Editing a minibinder against a GNAT acetyltransferase

The target is the acetyltransferase (GNAT) domain-containing protein of Atopomonas hussainii.

Target sequence: MDLRPLTPANLPAAKALLASAFAADPTHRWLLQAERPGYAQRLNAYLHAYLTYHQSAGLPTLALFSGEDLLAAAWVTPAGYQPEPQAWQALGAEIAERCGGDVLPRLAQLFAFAEQAPHANDYSCLEFIAVSPAAQGQGLGQQLLKVVQQNTPNGLQLMTGNPRAAAFYQRQGFVSWASCKTAEVTQVGFLRG

Starting binder: GIYFEIYVIQTNTVYYFYYDEDTGELYVWKKNADTGEEEEDKENEDKYSFLKPYLEFYLRRRR

Folding the sequences together gives this model.
Amino acid sequence: MDLRPLTPANLPAAKALLASAFAADPTHRWLLQAERPGYAQRLNAYLHAYLTYHQSAGLPTLALFSGEDLLAAAWVTPAGYQPEPQAWQALGAEIAERCGGDVLPRLAQLFAFAEQAPHANDYSCLEFIAVSPAAQGQGLGQQLLKVVQQNTPNGLQLMTGNPRAAAFYQRQGFVSWASCKTAEVTQVGFLRG
Amino acid sequence: GIYFEIYVIQTNTVYYFYYDEDTGELYVWKKNADTGEEEEDKENEDKYSFLKPYLEFYLRRRR
Repeated sequence: MDLRPLTPANLPAAKALLASAFAADPTHRWLLQAERPGYAQRLNAYLHAYLTYHQSAGLPTLALFSGEDLLAAAWVTPAGYQPEPQAWQALGAEIAERCGGDVLPRLAQLFAFAEQAPHANDYSCLEFIAVSPAAQGQGLGQQLLKVVQQNTPNGLQLMTGNPRAAAFYQRQGFVSWASCKTAEVTQVGFLRG
Repeated sequence: GIYFEIYVIQTNTVYYFYYDEDTGELYVWKKNADTGEEEEDKENEDKYSFLKPYLEFYLRRRR
């Protein structure tokens, strides 16, 4: 298995990986109003917008491959990163256009919660991590997370509204610092120094 | 204006956000749910200014 950053050519596979992982994810279902028709389309559009932003901003990624098959991937925002205002505004505009404007106040809630974290400005943030369904049960999530932590010596933080993901992070030595209720989904903030 | 709130369970604190579409100002209050004490979080209103573009786009779509 090969461990390397994603490239622009990997964007379609990376979107498919995350769309599969987040199909049942409580946070994305709440964020993108999954009770309404078209959730899968809005999820793909949302992921396309963010992954394009992340790549254009030059933010780090790390992925596990078997040959050409993408098995797992992670997206990280480094400690101290400040979004460029025009790119940040363009991201919001694309999300509103493709996913509906109601997504933006929900994103603002998540961002406000993240800003309350004790290390909001001095830890790196794990934005997304996913393992291909066909590759699950082989410890690839743990393997990938370990390397991400090695690459983030200042510390690593994240949030999740998925109880199974929260249990995984607890087993990996992450400590919760707070929980925040966004409608019927409880977001839990985790950190590890 | 746009209102939303964040409830932080471990500190039992509710944060209220209000964006005034006429002035472009973002206001933040916090309320301790144990005591009911509220105060405007003026020092932190600047740290949340990065939210404004997202709130502005939401309002444009409603118009």

All structures and binding outcomes here are computed predictions, with no affinity measurements behind them.

Step 1. The starting binder is the template until a variant improves on it. What does I9Q/Y48K do, given that binder Ile9, in a loop, touches target Ser179, and helical Tyr48 contacts target Ala112 and Glu115 and hydrogen-bonds to Gln116? Prediction: Computed binding holds level, so the template stays. Gln9 hydrogen-bonds to target Ser179. Lys48 loses the bond to target Gln116, but binder Asn44 forms one, perhaps compensating.

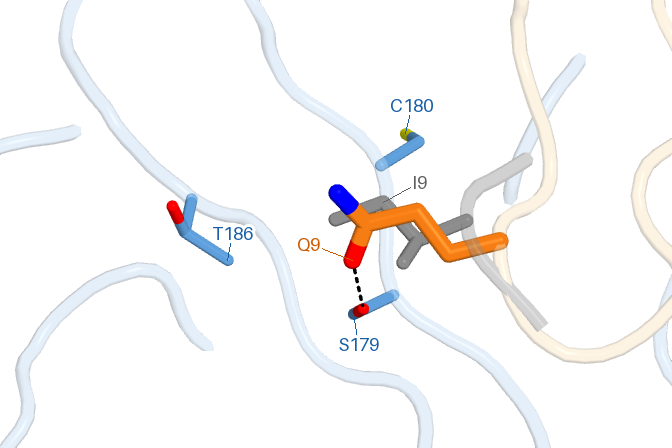
I9Q beside target Ser179, Cys180 and Thr186, with the old side chain gray, the new one orange and target residues blue. Dashes in these pictures mark polar contacts in a single prediction; a bond that most other predictions lack is treated as absent in the text.

Step 2. Binder Tyr15, on the second strand, meets target Gln116, while helical Leu51 lies against target Ala108 and Phe111. How does Y15F/L51M fare? Prediction: It scores below the template and is dropped. No reliable bound structure emerges, leaving the cause open.

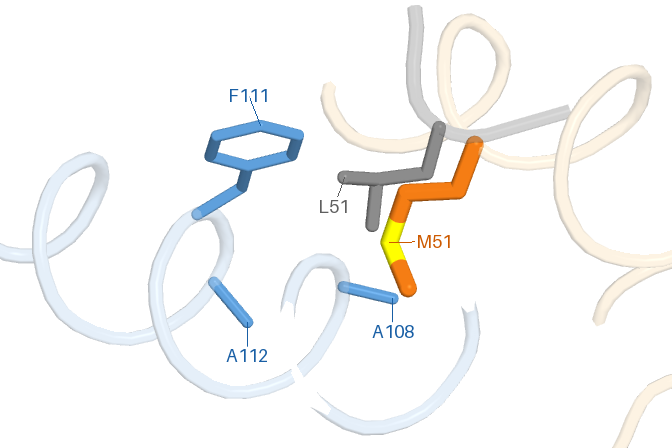
L51M with target Ala108, Phe111 and Ala112.

Step 3. What follows from Y15A/Y58L, which removes the binder ring beside target Gln116 and a helix ring covering target Gly101, Asp102 and Pro105? Prediction: The pair is predicted to be neutral and is not kept. Ala15 hardly reaches the target, and Leu58 retains only target Pro105. A new salt bridge from binder Arg61 to target Asp102 may offset the losses.

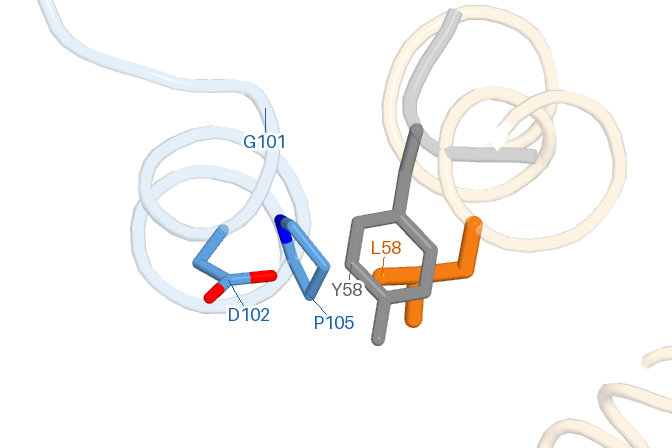
Y58L with target Gly101, Asp102 and Pro105.

Step 4. Binder Phe17, on the second strand, touches target Ala112, and Tyr58 lies over the target's Gly101–Asp102 loop and Pro105. Does F17V/Y58W change binding? Prediction: It scores alongside the template, which stands. Val17 makes no lasting contact, while Trp58 keeps target Pro105 and hydrogen-bonds to Asp102. The ring at binder position 17 seems dispensable.

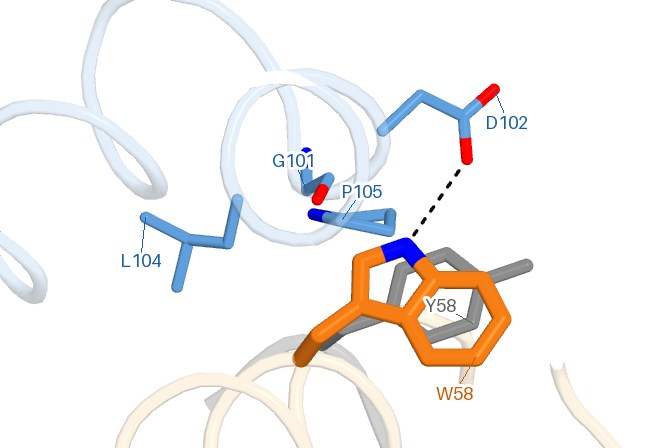
Y58W with target Gly101, Asp102, Leu104 and Pro105.

Step 5. Binder helix residues Lys47 and Tyr48 both touch target Glu115, and Tyr48 also meets Ala112 and Gln116. What about K47R/Y48K? Prediction: Computed binding is about unchanged, and neither edit is kept. Arg47 only grazes target Glu115, and Lys48 has no stable partner. Positive charge near an acidic residue does not guarantee a salt bridge.

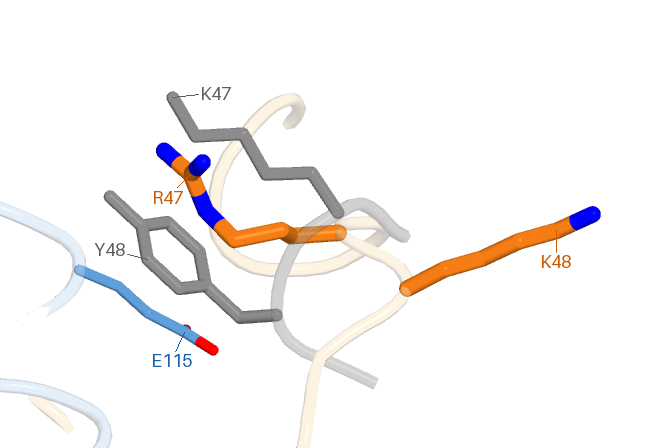
K47R/Y48K near target Glu115, with the old binder laid onto the new pose.

Step 6. Binder Phe4, on the first strand, touches target Gln109. Helical Tyr54 sits among target Trp88, Gly92, Leu104, Leu107 and Phe111, hydrogen-bonding to the Trp88 backbone. What is the effect of F4V/Y54I? Prediction: The pair is computed to be unfavorable and is discarded. Its placement is uncertain, but isoleucine is shorter than tyrosine and lacks a side-chain hydrogen-bond donor, so it may suit this pocket poorly.

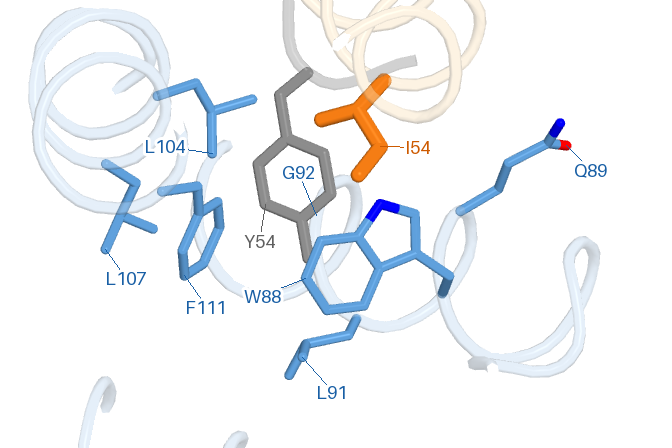
Y54I laid onto the earlier design's pose, with target Trp88, Gly92, Leu104, Leu107 and Phe111.

Step 7. How does F4M/Y54I compare, with flexible methionine replacing the binder ring at target Gln109 and isoleucine again replacing the tyrosine in the target's Trp88 pocket? Prediction: Computed binding goes down, with no dependable pose, and the template remains. Y54I is the shared suspect, although both variants also lose binder Phe4.

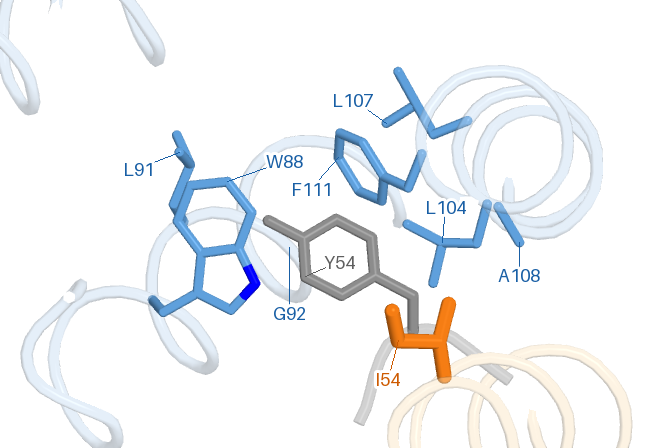
Y54I among target Trp88, Leu91, Leu104, Leu107 and Phe111.

Step 8. Binder Phe17 meets target Ala112, and helical Phe57 spans target Gln89, Gly92, Ala93 and Leu104. Where does F17Q/F57L land? Prediction: It scores level with the template and is set aside. Gln17 just brushes the target, while Leu57 keeps target Ala93 and Leu104, suggesting that an aliphatic side chain suffices there.

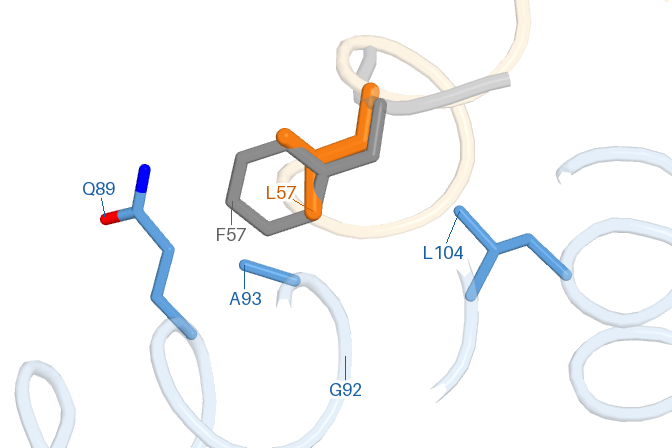
F57L with target Gln89, Gly92, Ala93 and Leu104.

Step 9. On the binder's first strand, Ile6 contacts target Ala112, Phe113 and Cys180, while Tyr7 skims target Ser179 and Cys180. What does I6L/Y7F bring? Prediction: The edits are predicted to be neutral and are not adopted. Leu6 keeps the same partners and Phe7 stays peripheral, as might be expected of conservative replacements.

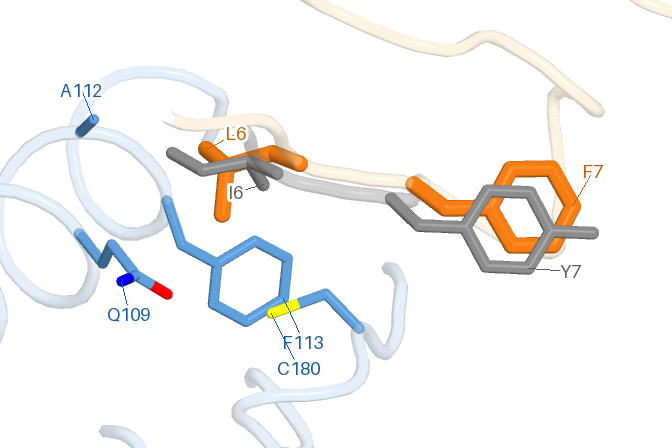
I6L/Y7F with target Gln109, Ala112, Phe113 and Cys180.

Step 10. Binder Val8 and Ile9 rest against Ala178 and Ser179 of a target strand. What happens when V8N/I9S makes both polar? Prediction: Computed binding goes up, and this becomes the template. Asn8 hydrogen-bonds to target Gln116, and Ser9 to both the backbone and side chain of target Ser179. A short hydroxyl side chain may fit this strand especially well, though the edits are not tested separately.

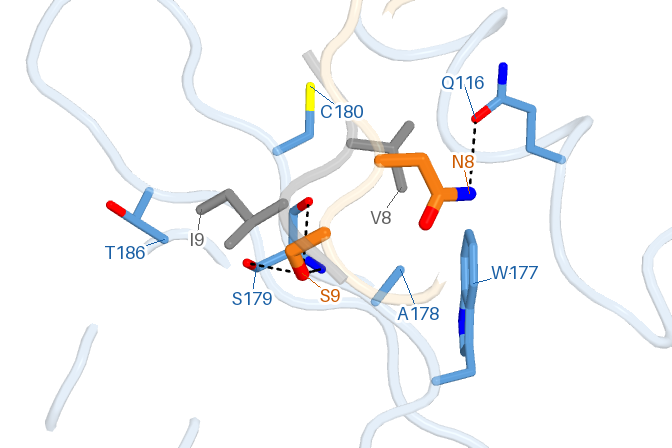
V8N/I9S with target Gln116, Trp177, Ala178 and Ser179.

Step 11. In the binder helix, Leu55 touches target Ala108, and Tyr58 covers target Gly101, Asp102 and Pro105. How does L55I/Y58R perform? Prediction: It is predicted to be deleterious and is dropped. Ile55 nearly loses target Ala108, and Arg58 retains only Pro105, without bridging to Asp102. Leu58 was tolerated with similarly sparse contact, so the arginine's charge or the branching of Ile55 may matter.

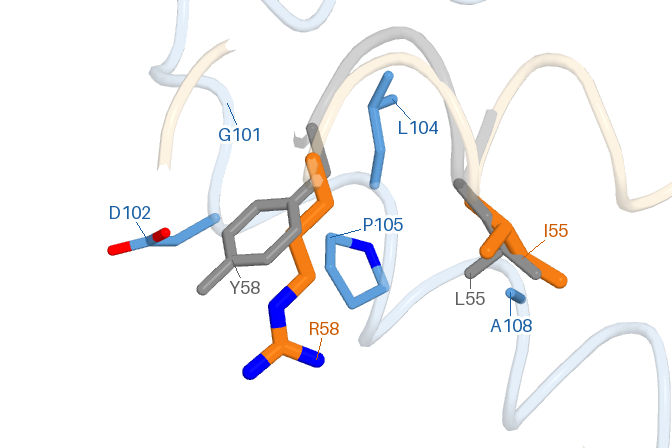
L55I/Y58R with target Gly101, Asp102, Pro105 and Ala108.

Step 12. Binder Tyr7 lightly touches target Ser179 and Cys180, and Pro53, in the helix, meets target Gln89. What comes of Y7I/P53H? Prediction: It scores far below the template, which stays. The complex cannot be modelled reliably, and the modest original contacts do not explain so large a drop.

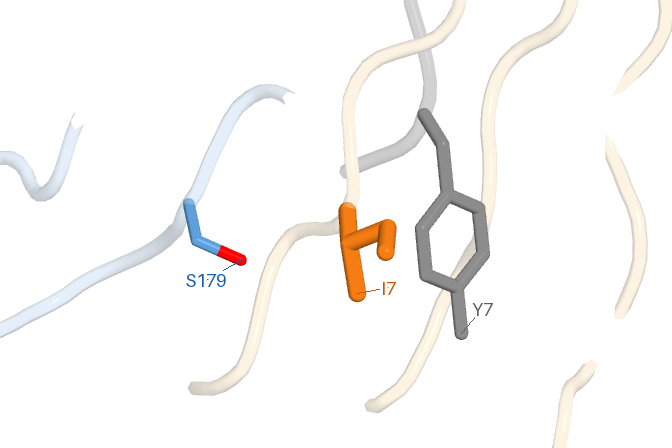
Y7I beside target Ser179.

Step 13. Binder Ile6 sits against target Ala112, Phe113 and Cys180, and Phe57 against target Gln89, Gly92, Ala93 and Leu104. What does I6T/F57I do? Prediction: The pair is computed to be strongly favorable and becomes the template. Thr6 touches target Gln109, Ala112 and Phe113 and hydrogen-bonds to Gln116, while Ile57 keeps its partners except Gln89. Threonine may suit this partly polar patch by combining a methyl with a hydroxyl, but either edit could drive the gain.

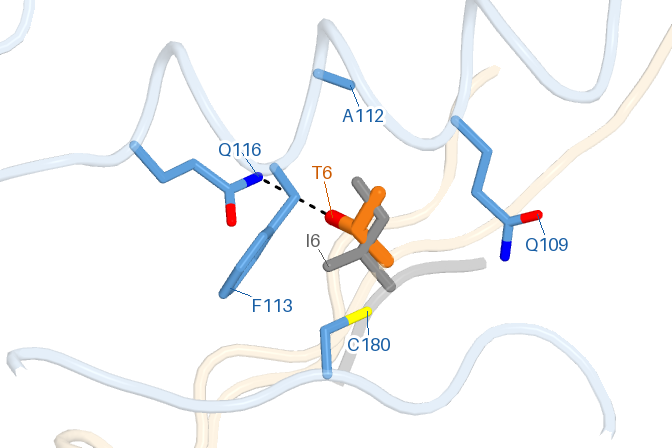
I6T with target Gln109, Ala112, Phe113, Gln116 and Cys180.

Step 14. Binder Asn8 now only brushes target Gln116 and Trp177 to Ser179, while Ser9 hydrogen-bonds to target Ser179 through backbone and side chain. How does N8E/S9N fare? Prediction: Computed binding goes down, so the template is retained. Both new residues lean on target Ala178, and position 9 loses its bonds to target Ser179, a plausible cause.

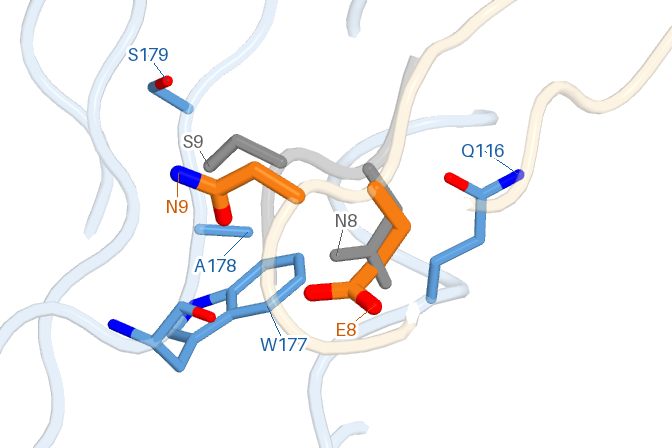
N8E/S9N with target Gln116, Trp177, Ala178 and Ser179.

Step 15. Binder Asn8 makes light contact near target Ala178, and Tyr54 occupies the hydrophobic pocket, bonding to the backbone of target Trp88 and Gly92. What about N8A/Y54N? Prediction: The pair is predicted to be strongly deleterious and is discarded. No trustworthy pose is found, but small, polar Asn54 would probably leave the pocket underfilled.

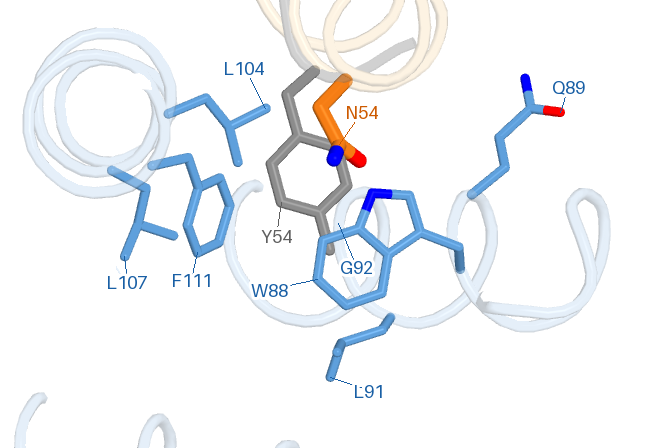
Y54N among target Trp88, Gly92, Leu104, Leu107 and Phe111.

Step 16. Binder Tyr48 contacts target Ala112, Glu115 and Gln116, while Tyr54 lies between target Trp88, Gly92, Leu104, Leu107 and Phe111. What results from Y48N/Y54W? Prediction: It scores above the template and replaces it. Asn48 keeps target Ala112 and Glu115 but loses the Gln116 bond. Trp54 preserves the bond to the target Trp88 backbone and also reaches Leu91. Fuller pocket packing is a likely reason, though Y48N may contribute.

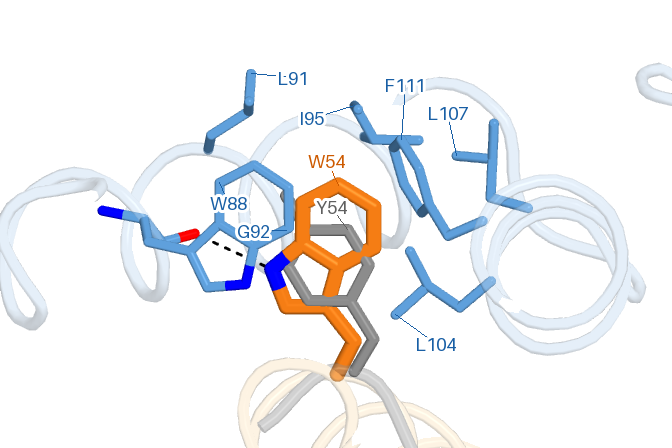
Y54W among target Trp88, Leu91, Gly92, Leu104, Leu107 and Phe111.

The best design carries I6T/V8N/I9S/Y48N/Y54W/F57I. Its computed binding is far above the starting binder's, and its interface is modelled with confidence.

Final binder: GIYFETYNSQTNTVYYFYYDEDTGELYVWKKNADTGEEEEDKENEDKNSFLKPWLEIYLRRRR

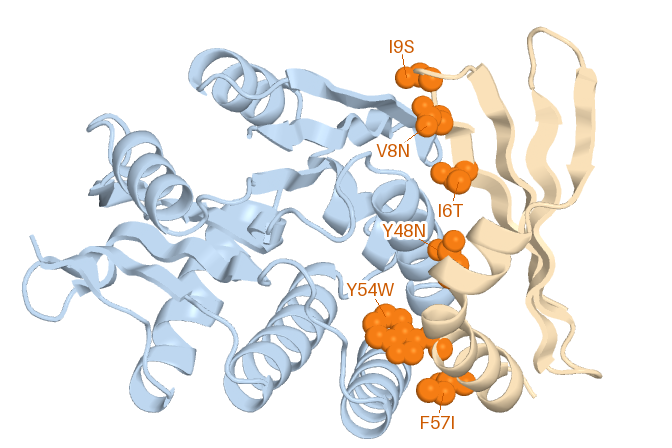
The final complex, with the target pale blue, the binder pale orange and side chains that differ from the start as orange spheres.

The predictions favor a large aromatic hydrogen-bond donor at binder position 54, filling the pocket between target Trp88, Leu91, Leu104, Leu107 and Phe111. Around it, binder Phe50 and Leu51 cover target Phe111, and a compact aliphatic residue at 57 suits target Ala93 and Leu104. At a second patch, they favor serine at binder position 9 for hydrogen bonds to target Ser179, with threonine at 6 beside target Ala112. Binder positions 15, 17 and 48 appear to tolerate losing their rings.

The predictions argue against isoleucine or asparagine at binder position 54, and against the pairs Y15F/L51M, L55I/Y58R, Y7I/P53H and N8E/S9N. Every edit is tested with a partner, so preferences at single positions remain inferences.